The surface this nanobody covers is a mostly hydrophobic patch, where a short helix lies beside a strand and neighbouring loops, with glutamines and lysines adding polar character. It belongs to a bacterial FMN-binding protein related to pyridoxamine 5'-phosphate oxidase.

Target: MKEVVDFLMKSQIQYFATVGTDGKPKVRPFQLMMEEGGKLYFCTSNKKEVFKEVQKQPHVELCASGENFSWLRLKGKVVFSNELTLKAKVLEASPLVKSIYNSPDNPAFEVFYLADAVATIADFSGNPPRTYNL

Starting nanobody: QVQLQESGGGLVQPGGSLRLSCAASGGISRYDAYSWVRQAPGEGREWVSSILPGFDEIFYADSVKGRFTIARDNVKNTLYLLMDSLKSDDTAVYYCAKVDGGLRPGSPIHWGQGTQVTVSS

Here is the predicted structure of the unmutated complex.
């Protein structure tokens, strides 16, 4: 868990892939918001296409680049959280998220984690990828 | 030592327009976010707009949506706020801000000195 969180925080941007509502691949940048209770949390607006996409197909994958031509892949099933205490932690952790939404009960503000998550970290060393079941 | 320097403020009549500039001496980074924030006399700071270059995303506060436009010029390392249809309640000091690391938790905020915008007849 710590190695995965450290990789994602250091990578700065994670590219989040979904199945579009048209059945075609879609991808956009995301950033990890926090780890809590063994879950990796992200946020989005329910006004964005990605929100609709994961309602139809919640199985997703993200990719992030690391040092020395390494990369991380994280796959799992999107699960949204309605707990205001958790959403408040996410909101208060990031000044920009706080500016955009202002309050954890903003109706557009959505927080989610990936259930049944599996991460792999790979590089060009010839060693097998390292696998983490989260 | 100044990394953010605002200019372009002034006195304007209601309905008028202004363009604010923010020179980012350290450059515009795809990993950071850049914001305009304003403060009216006796008020707290009010977020106006943000741009996330690495995300190609732009956000506006509801109070300015449709009237203000945030833009950037990566060659000149300059952030702009184009303000149209100005109202008296837009009167404030306008600050440029850089949010290191964008949406990431604990991202530090770096502020410019501010530029005064006054909207009066």
């Amino acid at each position: 868990m710590k190695e995965v969180v450290d990789f994602l925080m250091k990578s700065q941007i994670q590219y989040f892939a979904t199945v579009g509502t048209d059945g075609k691949p879609k991808v956009r940048p995301f950033q990890l918001m926090m780890e809590e209770g063994g879950k990796l949390y992200f946020c989005t607006s329910n006004k964005k296409e990605v929100f609709k996409e994961v309602q139809k197909q919640p199985h997703v994958e993200l990719c992030a680049s690391g040092e020395n031509f390494s990369w991380l892949r994280l796959k799992g099933k999107v699960v949204f959280s309605n707990e205001l205490t958790l959403k408040a932690k996410v909101l208060e952790a990031s000044p920009l998220v706080k500016s955009i939404y202002n309050s954890p009960d903003n109706p557009a503000f959505e927080v989610f984690y990936l259930a049944d998550a599996v991460a792999t970290i790979a590089d060009f060393s010839g060693n097998p990828p390292r696998t983490y079941n989260l | 030592q100044v990394q953010l320097q605002e200019s372009g403020g002034g006195l304007v009549q209601p309905g008028g327009s202004l363009r604010l500039s923010c020179a980012a001496s350290g450059g515009i980074s795809r990993y950071d976010a850049y914001s305009w924030v304003r403060q009216a006399p006796g008020e707290g700071r009010e977020w106006v707009s943000s741009i996330l270059p690495g995300f190609d995303e732009i956000f506006y506060a509801d109070s300015v949506k449709g009237r203000f436009t945030i833009a950037r010029d990566n060659v000149k390392n300059t952030l702009y706020l184009l303000m149209d249809s100005l109202k008296s309640d837009d009167t404030a000091v306008y600050y440029c801000a850089k949010v290191d690391g964008g949406l990431r938790p604990g991202s530090p905020i770096h502020w410019g000195q501010g530029t005064q915008v006054t909207v009066s007849s």

Numbering runs sequentially along each chain and follows no antibody scheme. Every structure and outcome here is computed, from comparisons of predicted interfaces, and none is measured.

At the outset, the binder's CDR3 loop lies across target Q31 and the helical stretch around P95 and L96, while CDR2 reaches target I13, P29 and K48. Each step alters the template, meaning the best design so far.

If L103T+I109V is introduced into the binder, predicted binding improves. In CDR3, T103 keeps leucine's backbone hydrogen bonds to target Q31 and S94, still rests against L96 and V97, and adds a hydrogen bond from its hydroxyl to Q31. Binder V109 covers target P95 as isoleucine did. The new bond may help offset a lost salt bridge between binder E57 and target K48, but neither change can be credited alone. Both enter the template.

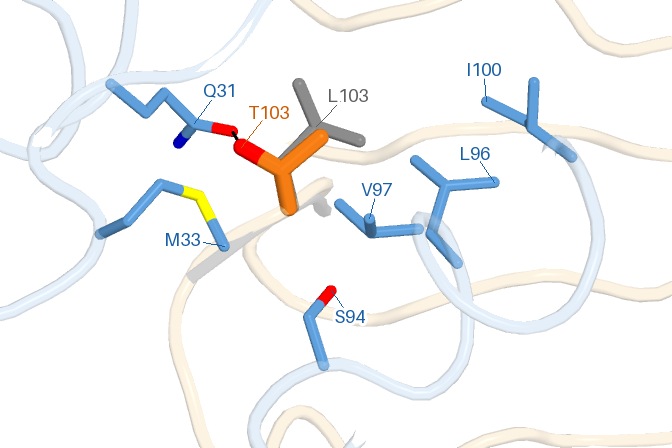
L103T is shown among target Q31, S94, L96 and V97, with the old side chain gray, the new one orange and target residues blue. The close-ups each come from a single predicted structure, whose polar contacts are dashed; the discussion ignores those that don't recur across predictions.

With T103G in place, modelled binding is far weaker than for the template, and the binder has no reliable placement. Glycine offers no side chain to bond with target Q31 or cover L96 and V97, and it probably loosens the loop too. T103 stays.

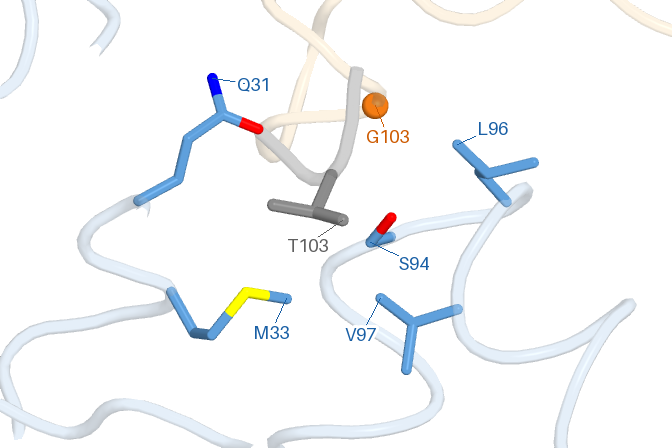
T103G is shown with target Q31, S94, L96 and V97.

Here S50T+E57Q is examined, and predicted binding is greatly diminished. In the template, these CDR2 residues only graze the target, S50 at L96 and I100, and E57 at K48. An added methyl might crowd the helix, and losing the negative charge might lessen attraction to the lysine. With no dependable complex to inspect, the cause stays open, and both changes are dropped.

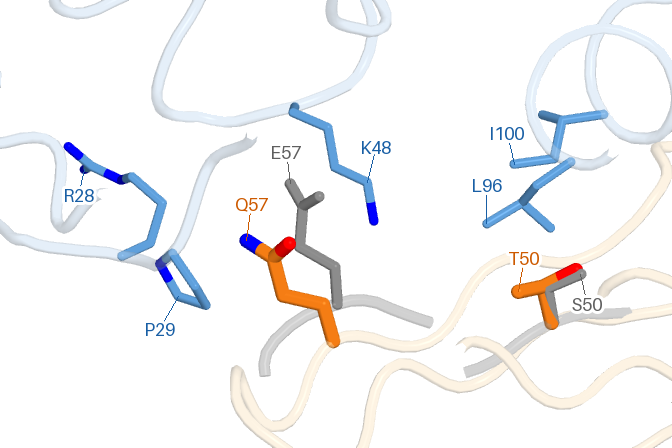
S50T+E57Q is overlaid on the template's pose near target K48, L96 and I100.

From what the model says, R104L likely diminishes binding severely. This CDR3 arginine lies against target Q12 and Q31, and the leucine variant yields no convincing complex. A long side chain with a polar tip plausibly suits those glutamines better than a shorter, greasy one. R104 is retained.

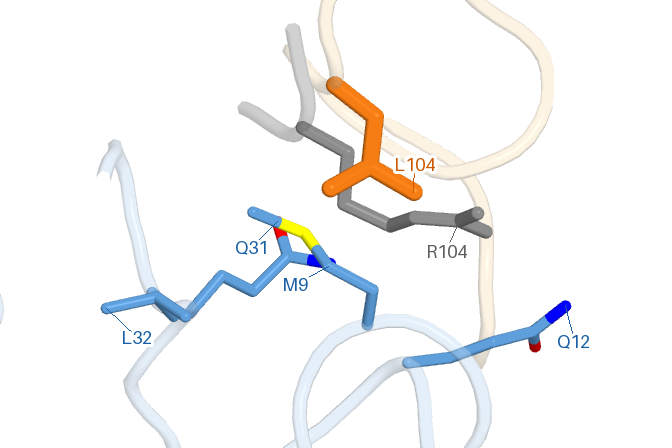
R104L is overlaid on the template's pose beside target M9, Q12, Q31 and L32.

Predicted binding strength for the L52I+V99Y variant is higher than for the template. In CDR2, I52 preserves the contact with target L96. In CDR3, V99 meets only target L96, whereas tyrosine spreads over P95 as well, and aromatic rings often sit well against proline. Elsewhere, binder S50 settles against target I100 and binder F55 against I13 and P29, though some other CDR2 contacts lapse. The pair is carried forward together.

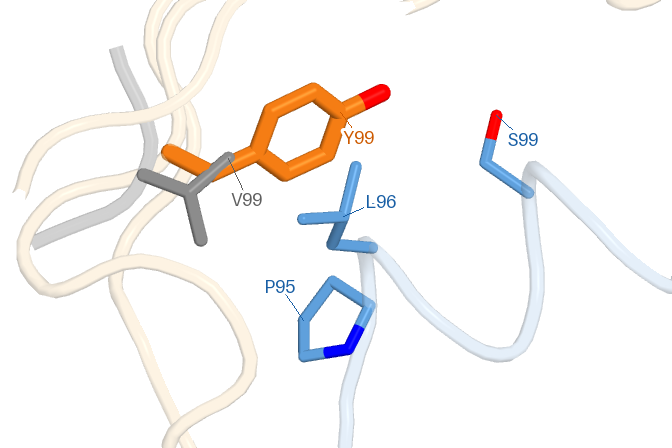
V99Y is shown with target P95, L96 and S99.

Carrying T103F, the nanobody is predicted to bind far more weakly than the template. Phenylalanine lacks the hydroxyl that bonds to target Q31, and its ring may require the loop to adjust. No trustworthy arrangement emerges, so contacts cannot settle the reason. The template is unchanged.

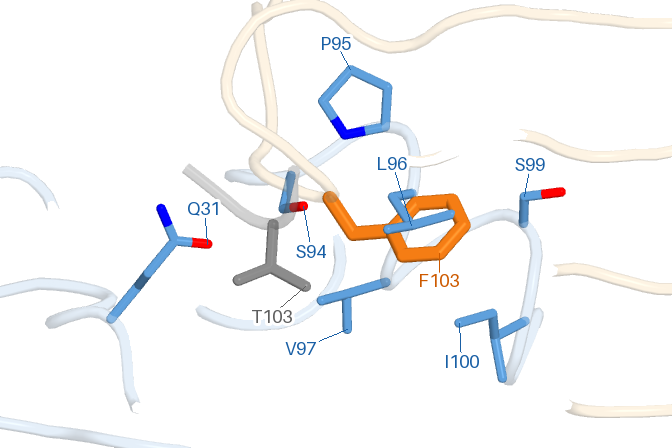
T103F is overlaid on the template's pose among target Q31, S94, L96, V97 and I100.

If P108K is introduced, binding is expected to improve. Neither proline nor lysine at this CDR3 position keeps a consistent contact with the target, so contacts do not explain the gain. Proline restricts the backbone, and replacing it may let the loop settle differently. K108 joins the template.

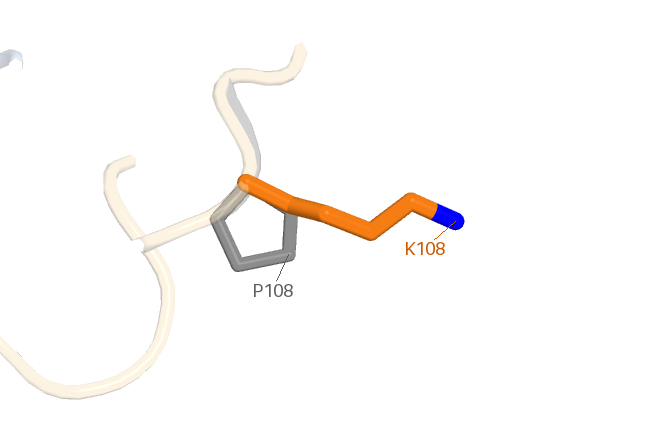
P108K is shown with no target residue near enough to draw.

With Y99V+T103L in place, computed binding is weaker than for the template. Both positions revert to their starting residues. V99 only brushes target P95 and L96, which tyrosine covers, while L103 keeps the backbone bonds but cannot make threonine's side-chain bond to target Q31. Either loss could matter, and neither change is kept.

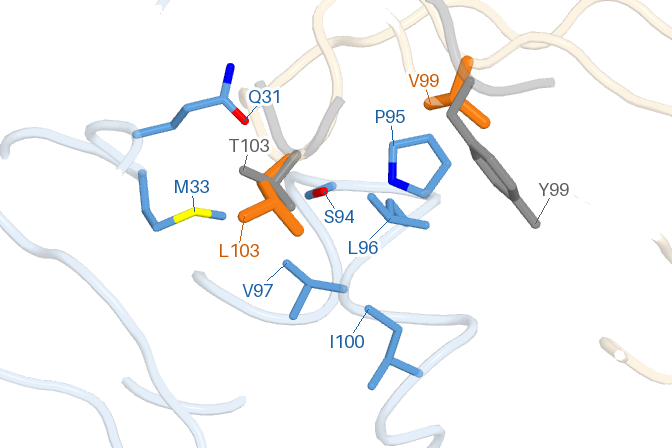
Y99V+T103L is shown with target Q31, S94, P95, L96 and V97.

Here V109Y is examined, and modelled binding falls sharply. Valine at this CDR3 position sits against target P95, but with tyrosine the binder cannot be placed with any certainty. Since isoleucine also makes that contact, the site seems to suit a compact, branched side chain better than a large ring. V109 remains.

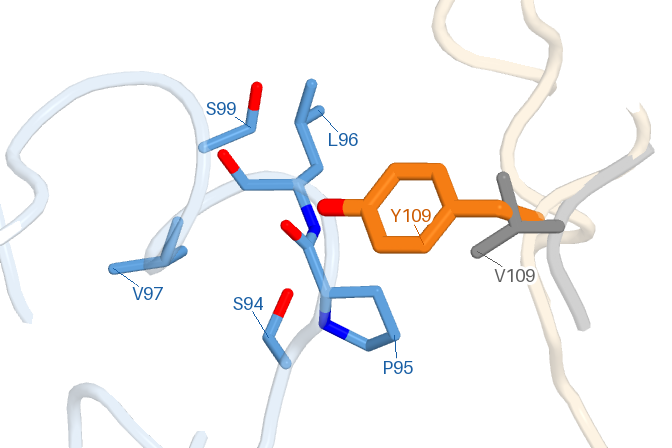
V109Y is overlaid on the template's pose near target S94, P95 and L96.

According to the model, I58V+S107H likely diminishes binding. Binder position 58, in CDR2, has no lasting target contact either way, and position 107, in CDR3, only skims target P95 as serine or histidine. The cost may be indirect, since binder S50 loses its hold on target I100, as does binder P105 on target M33. The pair is set aside.

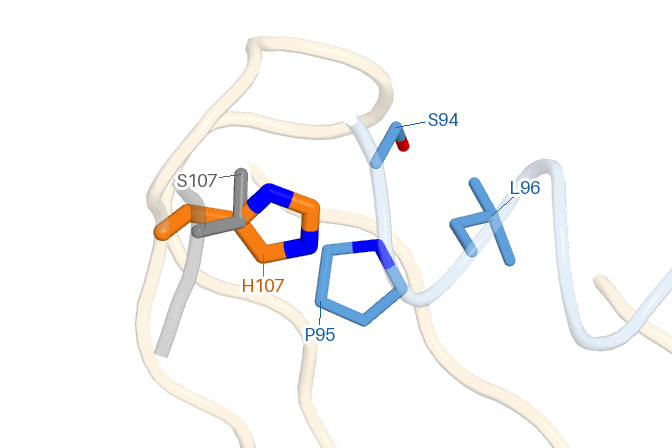
S107H is shown with target S94, P95 and L96.

Binding strength for the Y99T+T103L variant is computed to be lower than for the template. Threonine at 99, like valine, hardly reaches target P95 and L96, and L103 again gives up the side-chain bond to target Q31. Binder E57 and S107 move against target K48 and P95 respectively, apparently without making up the difference. The template keeps Y99 and T103.

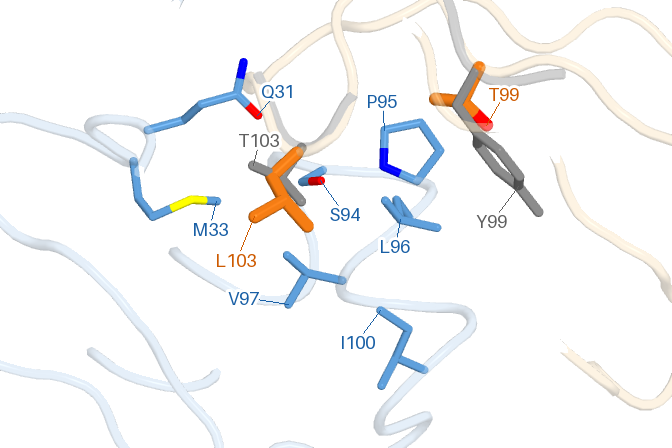
Y99T+T103L is shown with target Q31, S94, P95, L96 and V97.

Carrying T103F, the nanobody is now predicted to be a stronger binder than the template. The ring lies against target Q31, L96 and V97 and extends to I100. Threonine's hydrogen bonds to Q31 go, while the backbone bond to S94 survives. Binder R104 also gains a bond to the backbone of target S11, and binder D62 a salt bridge with target K47.

This same change fared very poorly before, and the two templates differ only by P108K. A reasonable inference is that, without that proline, CDR3 can adjust to seat the ring. A change rejected in one background can therefore succeed in another. F103 is adopted.

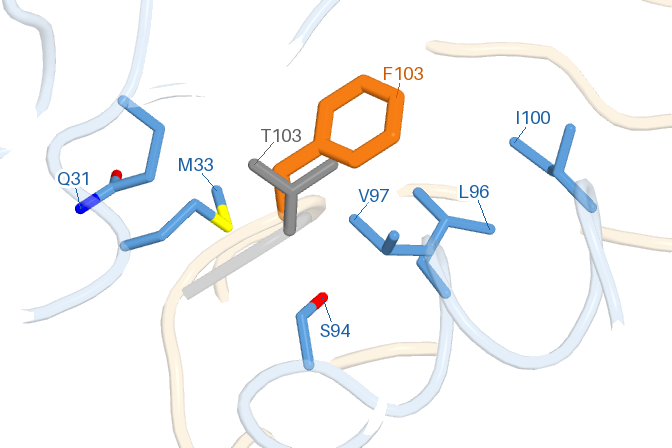
T103F is shown among target Q31, S94, L96, V97 and I100.

If F103L+S107G is introduced, predicted binding weakens. Leucine regains a backbone bond to target Q31 but no longer covers V97 and I100. Binder S107, which by now rests on target P95, gives way to a glycine that scarcely meets it. Thinner coverage of the helix is a plausible cause, though the two effects cannot be separated. Neither is carried forward.

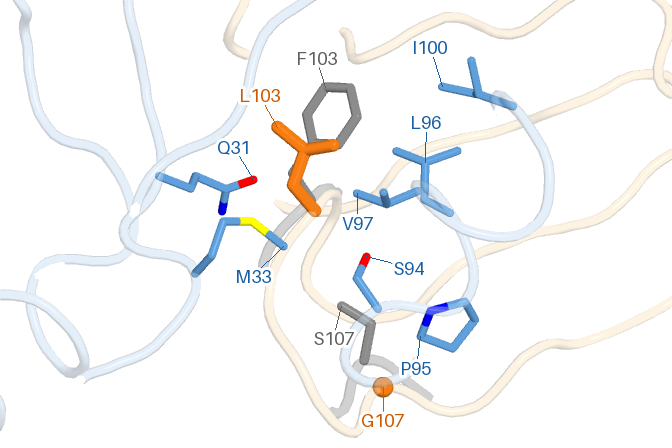
F103L+S107G is shown with target Q31, P95, L96, V97 and I100.

With G54A in place, modelled binding is stronger than for the template. Glycine here in CDR2 makes no regular contact, and alanine only lightly touches target I13 and P29. Binder S50 regains target I100, while binder A33 leaves target L96 and the salt bridge from binder D62 disappears. These shifts explain little, but alanine may steady the loop. A54 enters the template.

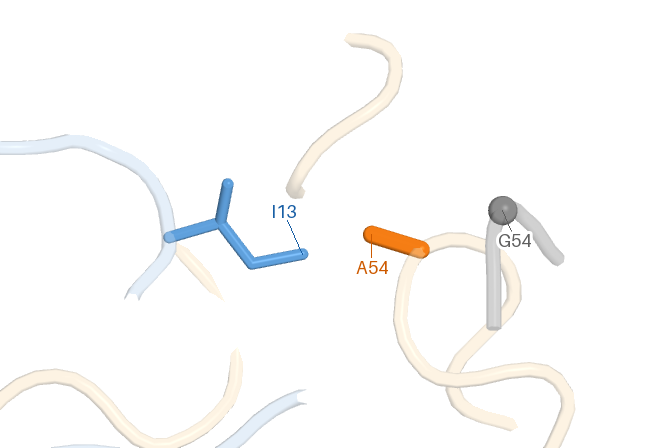
G54A is shown beside target I13.

Here Y99I is examined, and expected binding is greatly reduced. In this template, tyrosine spans target P95, L96 and S99 and hydrogen-bonds to S99, whereas isoleucine reaches only L96. Because this change comes alone, it isolates position 99 and suggests that hydrophobicity cannot replace the ring's reach and its hydroxyl. Y99 stays.

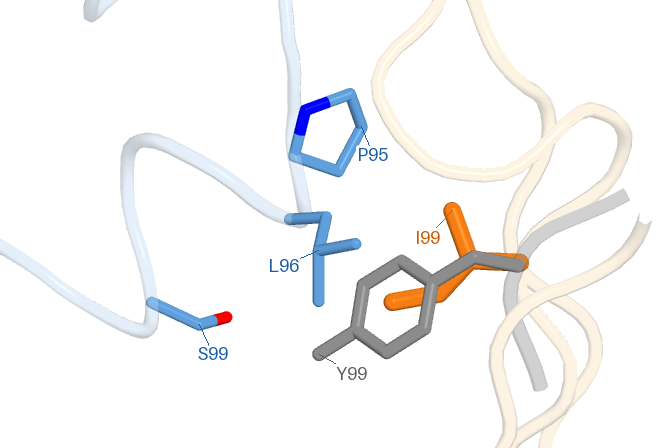
Y99I is shown with target P95, L96 and S99.

The best design overall carries L52I+G54A+V99Y+L103F+P108K+I109V and is predicted to bind far better than the starting nanobody.

Final design: QVQLQESGGGLVQPGGSLRLSCAASGGISRYDAYSWVRQAPGEGREWVSSIIPAFDEIFYADSVKGRFTIARDNVKNTLYLLMDSLKSDDTAVYYCAKYDGGFRPGSKVHWGQGTQVTVSS

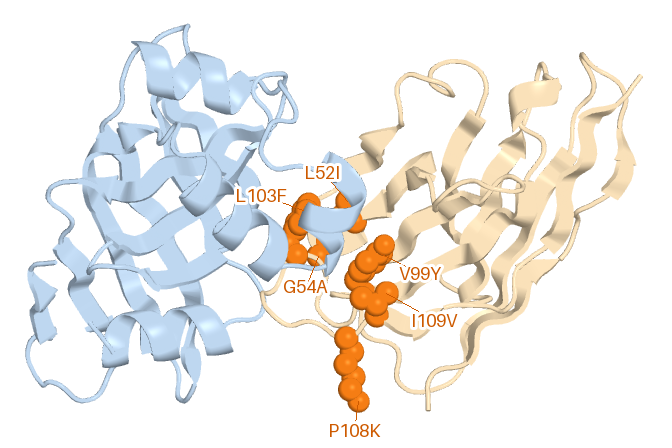
The whole final complex is shown with the target pale blue, the binder pale orange and side chains that differ from the start as orange spheres.

The predictions favor a binder that covers the target helix from P95 to I100 broadly. That means tyrosine at binder position 99, a compact branched residue at 109, and phenylalanine at 103, which is favored with lysine at 108 but not with proline. Binder W47, S50, I52 and F59 complete this cover, while Y31 and F55 lie around target I13 and binder E57 pairs with target K48. In CDR3, R104 and G106 hydrogen-bond to the target backbone, and P105 nestles against target M9 and M33. Alanine is preferred to glycine at binder position 54. The predictions argue against glycine at 103, leucine at 104, tyrosine at 109, smaller side chains at 99, and the pairs S50T+E57Q, I58V+S107H and F103L+S107G.